Our target was the copper(I)-binding protein from Rhodobacterales.

Target sequence: MFKTFAKAIQSLSVALLMGLPMASSAQQLSENASIVVESPWARASLGMSRPGGAYLTVRNEGSDQISLIGLRAEISGMASIHETRTNSDGVSSMAPADDIVIPPGGMFALEPGGYHAMLMQLQSPLVEGETFPLTLLFSDGTELEITVPVLGIGARGPEG

Starting minibinder: RRRRRRRRSGARRRRVIRLFERIVDVGRRILRRIVDDDDIINDQLGFLLYEKLSNDDDDDDDAIADLIVDVVELIIAFLEARAR

A model of the two together, with the target as the first chain:
Amino acid sequence: MFKTFAKAIQSLSVALLMGLPMASSAQQLSENASIVVESPWARASLGMSRPGGAYLTVRNEGSDQISLIGLRAEISGMASIHETRTNSDGVSSMAPADDIVIPPGGMFALEPGGYHAMLMQLQSPLVEGETFPLTLLFSDGTELEITVPVLGIGARGPEG
Amino acid sequence: RRRRRRRRSGARRRRVIRLFERIVDVGRRILRRIVDDDDIINDQLGFLLYEKLSNDDDDDDDAIADLIVDVVELIIAFLEARAR
Repeated sequence: MFKTFAKAIQSLSVALLMGLPMASSAQQLSENASIVVESPWARASLGMSRPGGAYLTVRNEGSDQISLIGLRAEISGMASIHETRTNSDGVSSMAPADDIVIPPGGMFALEPGGYHAMLMQLQSPLVEGETFPLTLLFSDGTELEITVPVLGIGARGPEG
Repeated sequence: RRRRRRRRSGARRRRVIRLFERIVDVGRRILRRIVDDDDIINDQLGFLLYEKLSNDDDDDDDAIADLIVDVVELIIAFLEARAR
């Protein structure tokens, strides 16, 4: 009558094997987005021959420092982060930004008069009322795609 | 004694850049009568200026003319947006 005991052992072995994948799945889920992008928007462009500008806030809800290191968008042949700089004569100009370091629990805003997602070599115009995908590139290899609404040429923020 | 006028692309380039900045400054003064937000004005003009500064092999006269056209078209775009 040990065959009944052997069947019980076989059933226990099957249950043990099924338990292992559950731990792997939980680890994968715990690696999900600690980076939150808030209030994305872009200003309508002057056709395709002039750069466009987009704005957003990045929040690091994770426990590790992360840096925003680049941008990608299919609508733009060259997307990068720039900072408005004003010289001692009051002349404003744009300069390429260094990587943006965002500490744990911190945030960083791209906003008019400060830092910009500059979209050069537009492949189509940024038209008010339309949207486009923008991908943010982070130092840990994370790529985060967002949908950016295009607002009017005079817009100050995501109010519409 | 002999004064050597240094023939450097840097000196010519700086003169061209100052002209770009003057064009942008004129555009800014005009736009301030249309748009009541300096950040919008400065960002838009800064984008146009950056494109000229980050380039390129274009002839200086062509680049100057292009910037003037770009600034004028920016002014027109804001006037049209106001009218709507």

All the structures and outcomes here were computed, and none was measured in an experiment.

## Candidate 1: F47Y

We began on the binder's second helix, where F47 lay against target P51, G52, G53, M94, H116 and M118. Given F47Y, the candidate was expected to bind less well than the incumbent, our starting design. Tyrosine gained a hydrogen bond to target Y55 but left P51 and G52. Its hydroxyl may have fitted poorly in this largely nonpolar patch.

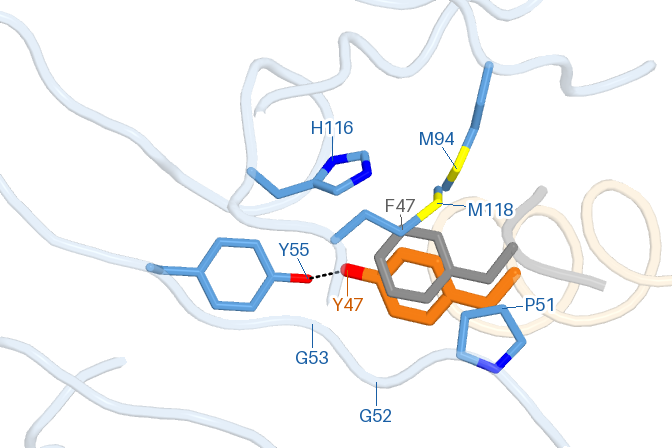
F47Y near target P51, Y55 and M118, with the old side chain gray, the new one orange and target residues blue. Dashes in these pictures mark polar contacts in a single prediction; the discussion ignores those that don't recur across predictions.

## Candidate 2: D39L+D43A

On the same helix, D39 touched target P112 and G113, while D43 hydrogen-bonded to target T84, H116 and the G113 backbone. The predicted verdict on D39L+D43A was strongly destabilizing for binding. No reliable pose emerged. Losing the aspartate's hydrogen bonds was a plausible cause, though neither substitution was tried alone.

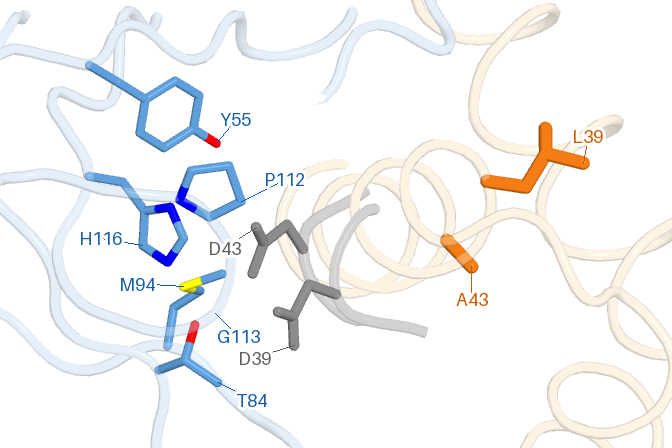
D39L+D43A laid onto the earlier design's pose, near target T84, P112, G113 and H116.

## Candidate 3: F78V

On the binder's third helix, F78 rested against target I153. F78V likely made a poorer binder than the incumbent. Valine held no consistent target contact, presumably because it was too short to reach.

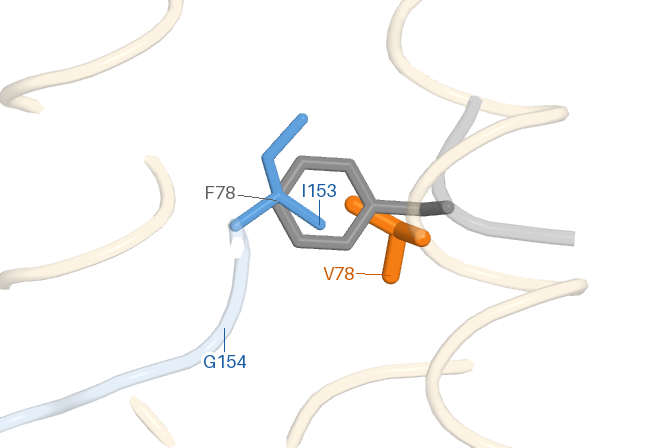
F78V beside target I153 and G154.

## Candidate 4: F78D

Next, that same ring against target I153 became aspartate. The model said F78D greatly weakened the interface, and it could not place the binder with confidence. Aspartate was both short and charged, probably a poor partner for isoleucine.

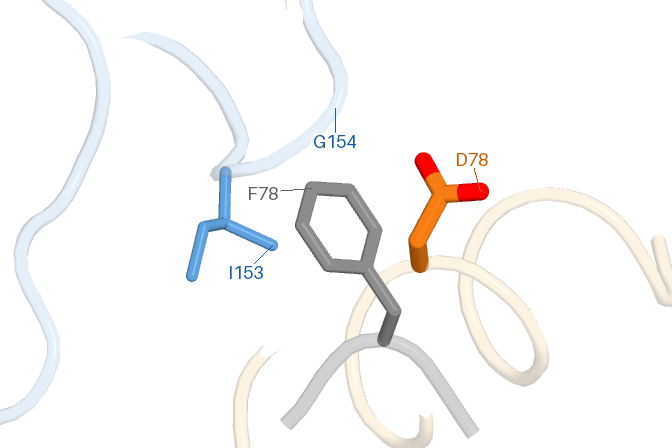
F78D beside target I153 and G154.

## Candidate 5: D37E

In the loop before the binder's second helix, D37 formed a salt bridge with target R156. Given D37E, the candidate was expected to surpass the incumbent in binding, and it took over. Glutamate kept the bridge, perhaps reaching it more comfortably with its extra carbon. Nearby, binder D43 traded target H116 for Y55, but that had also happened in poorer candidates.

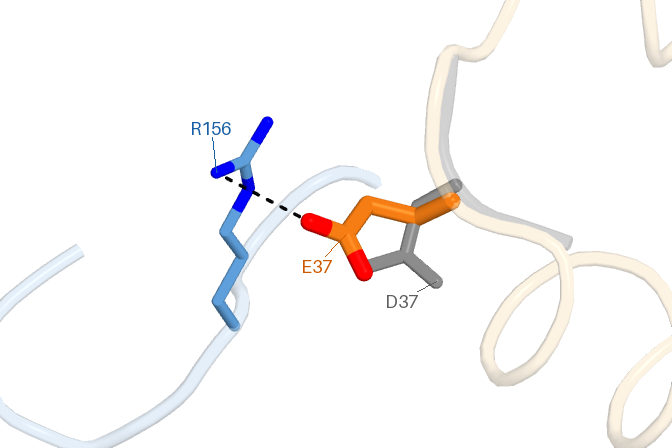
D37E beside target R156.

## Candidate 6: Y50N+F78I

Y50, on the binder's second helix, hydrogen-bonded to target H82 and nestled against M94, M118 and M120. Binder F78 touched target I153 and G154. For Y50N+F78I, the predicted verdict was severely destabilizing for binding. The pose became uncertain. Two aromatic rings had gone at once, so we could not divide the blame.

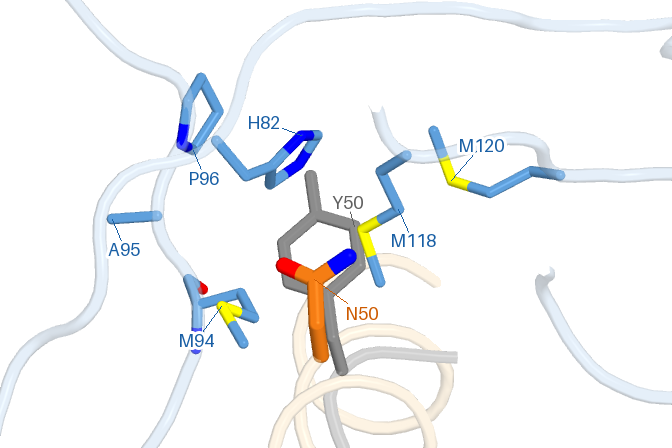
Y50N among target H82, M94, M118 and M120.

## Candidate 7: Y50K+E73P

Here we changed binder Y50, beside target H82 and the methionines, along with third-helix E73, which paired with target R50. Y50K+E73P likely made a far poorer binder. No dependable arrangement was found. Lysine would bring charge into a greasy patch, while proline would remove a salt bridge and could distort the helix. Either might have sufficed.

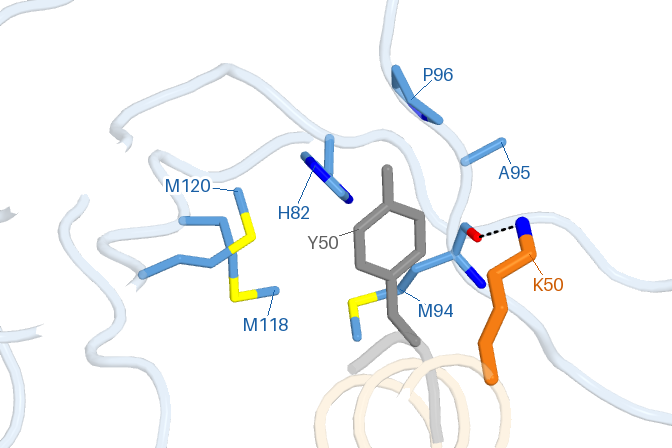
Y50K among target H82, M94, M118 and M120.

## Candidate 8: L49K

L49, on the binder's second helix, only grazed target S92. The model said L49K left binding about the same, so the incumbent stayed. Lysine added a hydrogen bond to the S92 backbone, but at this peripheral site, competition from water may have left it worth little.

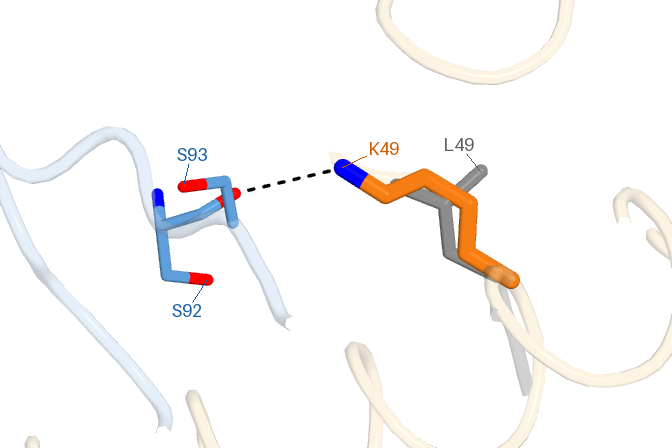
L49K beside target S92 and S93.

## Candidate 9: I40V

Early in that helix, binder I40 leaned on target R43. Given I40V, the candidate was expected to fall short of the incumbent in binding. Valine touched target R43, G154 and R156, while binder D43 gained a salt bridge to R43 and lost its hydrogen bond to target T84. These contacts did not readily explain the decline.

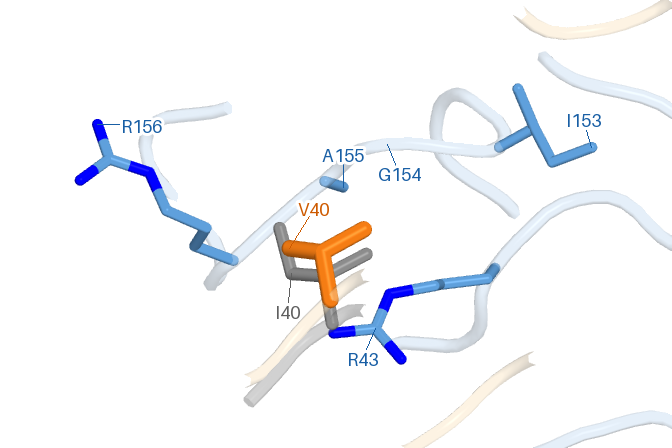
I40V near target R43, G154 and R156.

## Candidate 10: E37H+I40T

Binder E37 paired with target R156, and binder I40 met target R43. The computed verdict on E37H+I40T was heavily destabilizing for binding. Histidine scarcely reached R156, which paired with binder D38 instead. Threonine touched target R43, P112 and R156, and binder F78 left target I153. Both the missing acid and the smaller, more polar residue at 40 could have contributed.

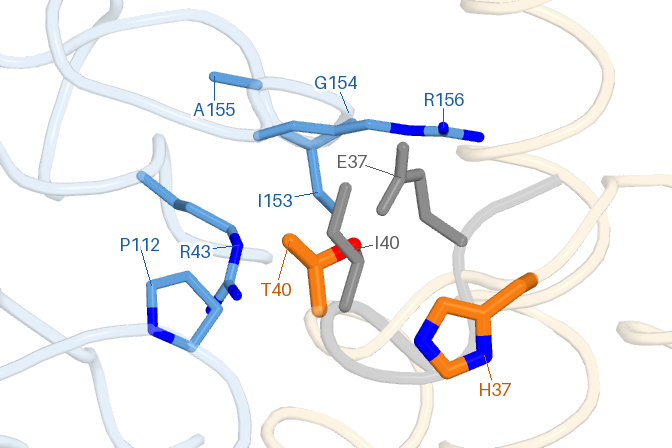
E37H+I40T near target R43, P112 and R156.

## Candidate 11: N42M+Y50M

On the binder's second helix, N42 touched target S92, and Y50 sat against target H82 and the methionines. N42M+Y50M likely made a much poorer binder. The model settled on no trustworthy pose. Like asparagine and lysine, methionine lacked tyrosine's ring and hydroxyl, suggesting these mattered, although Y50 was never changed alone.

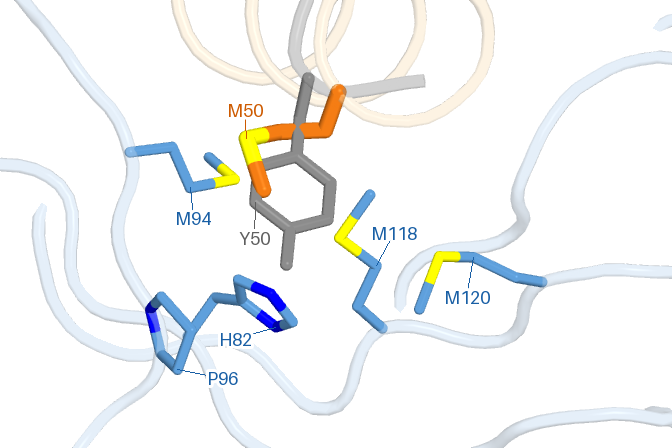
Y50M among target H82, M94, M118 and M120.

## Candidate 12: F47M

We returned to binder F47, in the patch formed by target P51, G52, G53, M94, H116 and M118. The model said F47M strengthened the interface, making this the incumbent. Methionine kept all those neighbors except H116, and binder E51 gained contact with target M120. A flexible, nonpolar chain may have fitted here more easily than either aromatic ring.

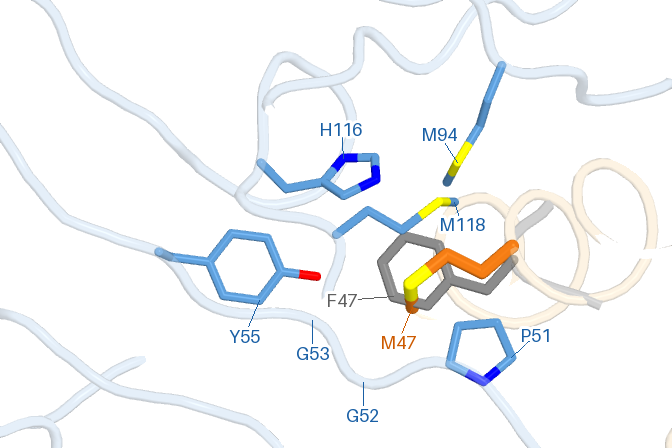
F47M among target P51, G53, M94 and M118.

## Candidate 13: E37D+L48V

Binder E37 bridged to target R156, while second-helix L48 lay against target R50. Given E37D+L48V, the candidate was expected to trail the incumbent in binding. Aspartate kept the bridge, but valine only brushed R50. Undoing the earlier gain at 37 probably cost something, and the shorter reach at 48 may have added to it.

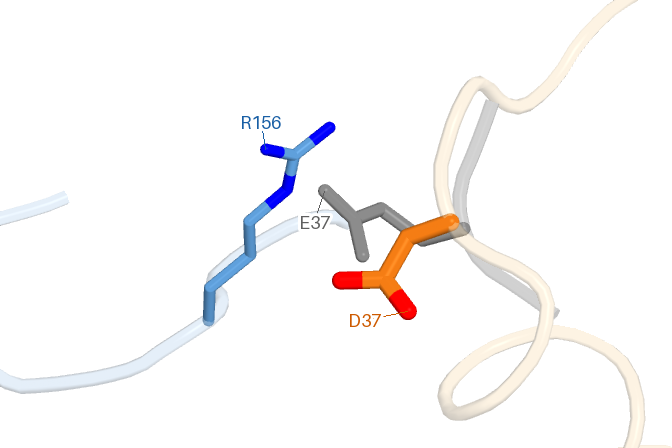
E37D beside target R156.

## Candidate 14: R28W

On the binder's first helix, R28 hydrogen-bonded to the backbone of target G90. The predicted verdict on R28W was sharply destabilizing for binding. Tryptophan found no lasting target contact, and binder E37 lost target R156, which again paired with binder D38. The bulky ring may have shifted how the binder sat.

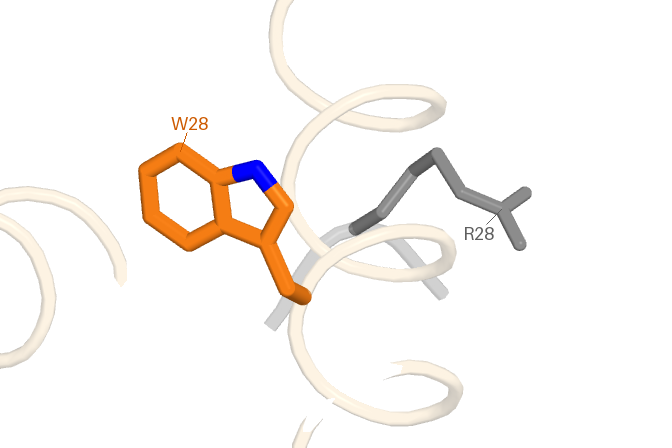
R28W, with the old binder laid onto the new pose and no target residue close enough to draw.

## Candidate 15: Q44H+E51Q

On the binder's second helix, Q44 touched target R43, and E51 touched target P51 and M120. Q44H+E51Q likely made a better binder, and it replaced the incumbent. Both positions kept their neighbors and gained hydrogen bonds to the target backbone, H44 at I153 and Q51 at S49. Those bonds may have helped, as may a new salt bridge from binder D43 to target R43, but neither substitution could be credited alone. Binder R28 lost its hydrogen bond here too, so that loss alone probably did not explain R28W.

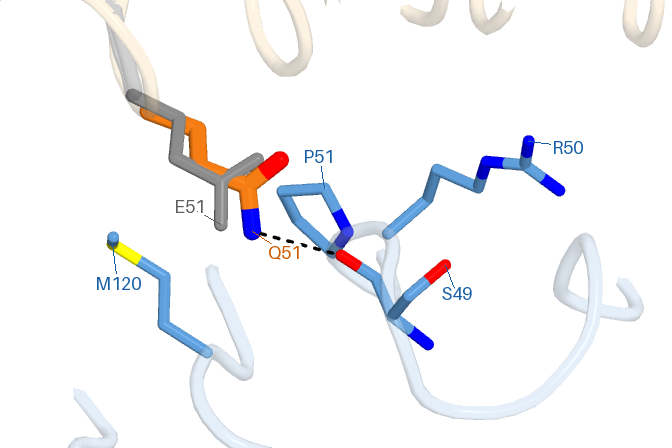
E51Q near target S49, P51 and M120.

## What the target asked for

The best design carried D37E+Q44H+F47M+E51Q. It was predicted to bind far better than the start, with a confidently modelled interface.

Final sequence: RRRRRRRRSGARRRRVIRLFERIVDVGRRILRRIVDEDDIINDHLGMLLYQKLSNDDDDDDDAIADLIVDVVELIIAFLEARAR

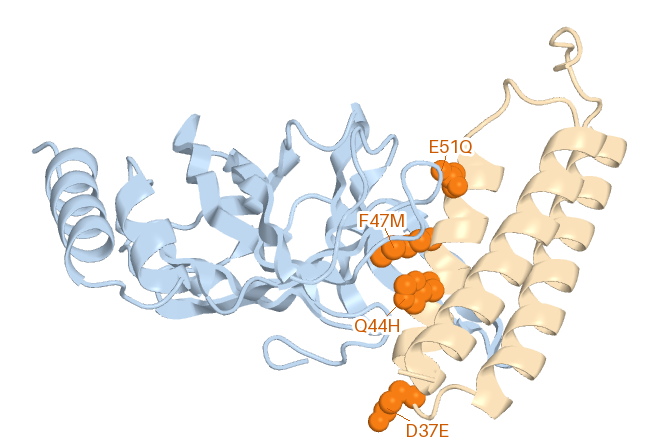
The final complex, with the target pale blue, the binder pale orange and the changed side chains as orange spheres.

The predictions favored a second helix centered on the target's methionine-rich patch, with flexible, nonpolar methionine at binder position 47 and, less certainly, tyrosine at 50 to hydrogen-bond with target H82. On the third helix, they favored a large hydrophobic residue at 78 against target I153.

Around that core, they favored acids facing the target's arginines. Glutamate beat aspartate at binder position 37, though it finally touched target R156 without a salt bridge. Binder D43 paired with target R43 and hydrogen-bonded to Y55 and G113, while binder D70, never varied, paired with target R50. Histidine at 44 and glutamine at 51 were favored together, both reaching the target backbone.

The predictions argued against tyrosine at 47, tryptophan at 28, and shortening I40 or F78. Paired substitutions also cautioned against removing D43 or Y50, or putting proline in the third helix. An added hydrogen bond, as at 47 or 49, did not by itself promise better predicted binding.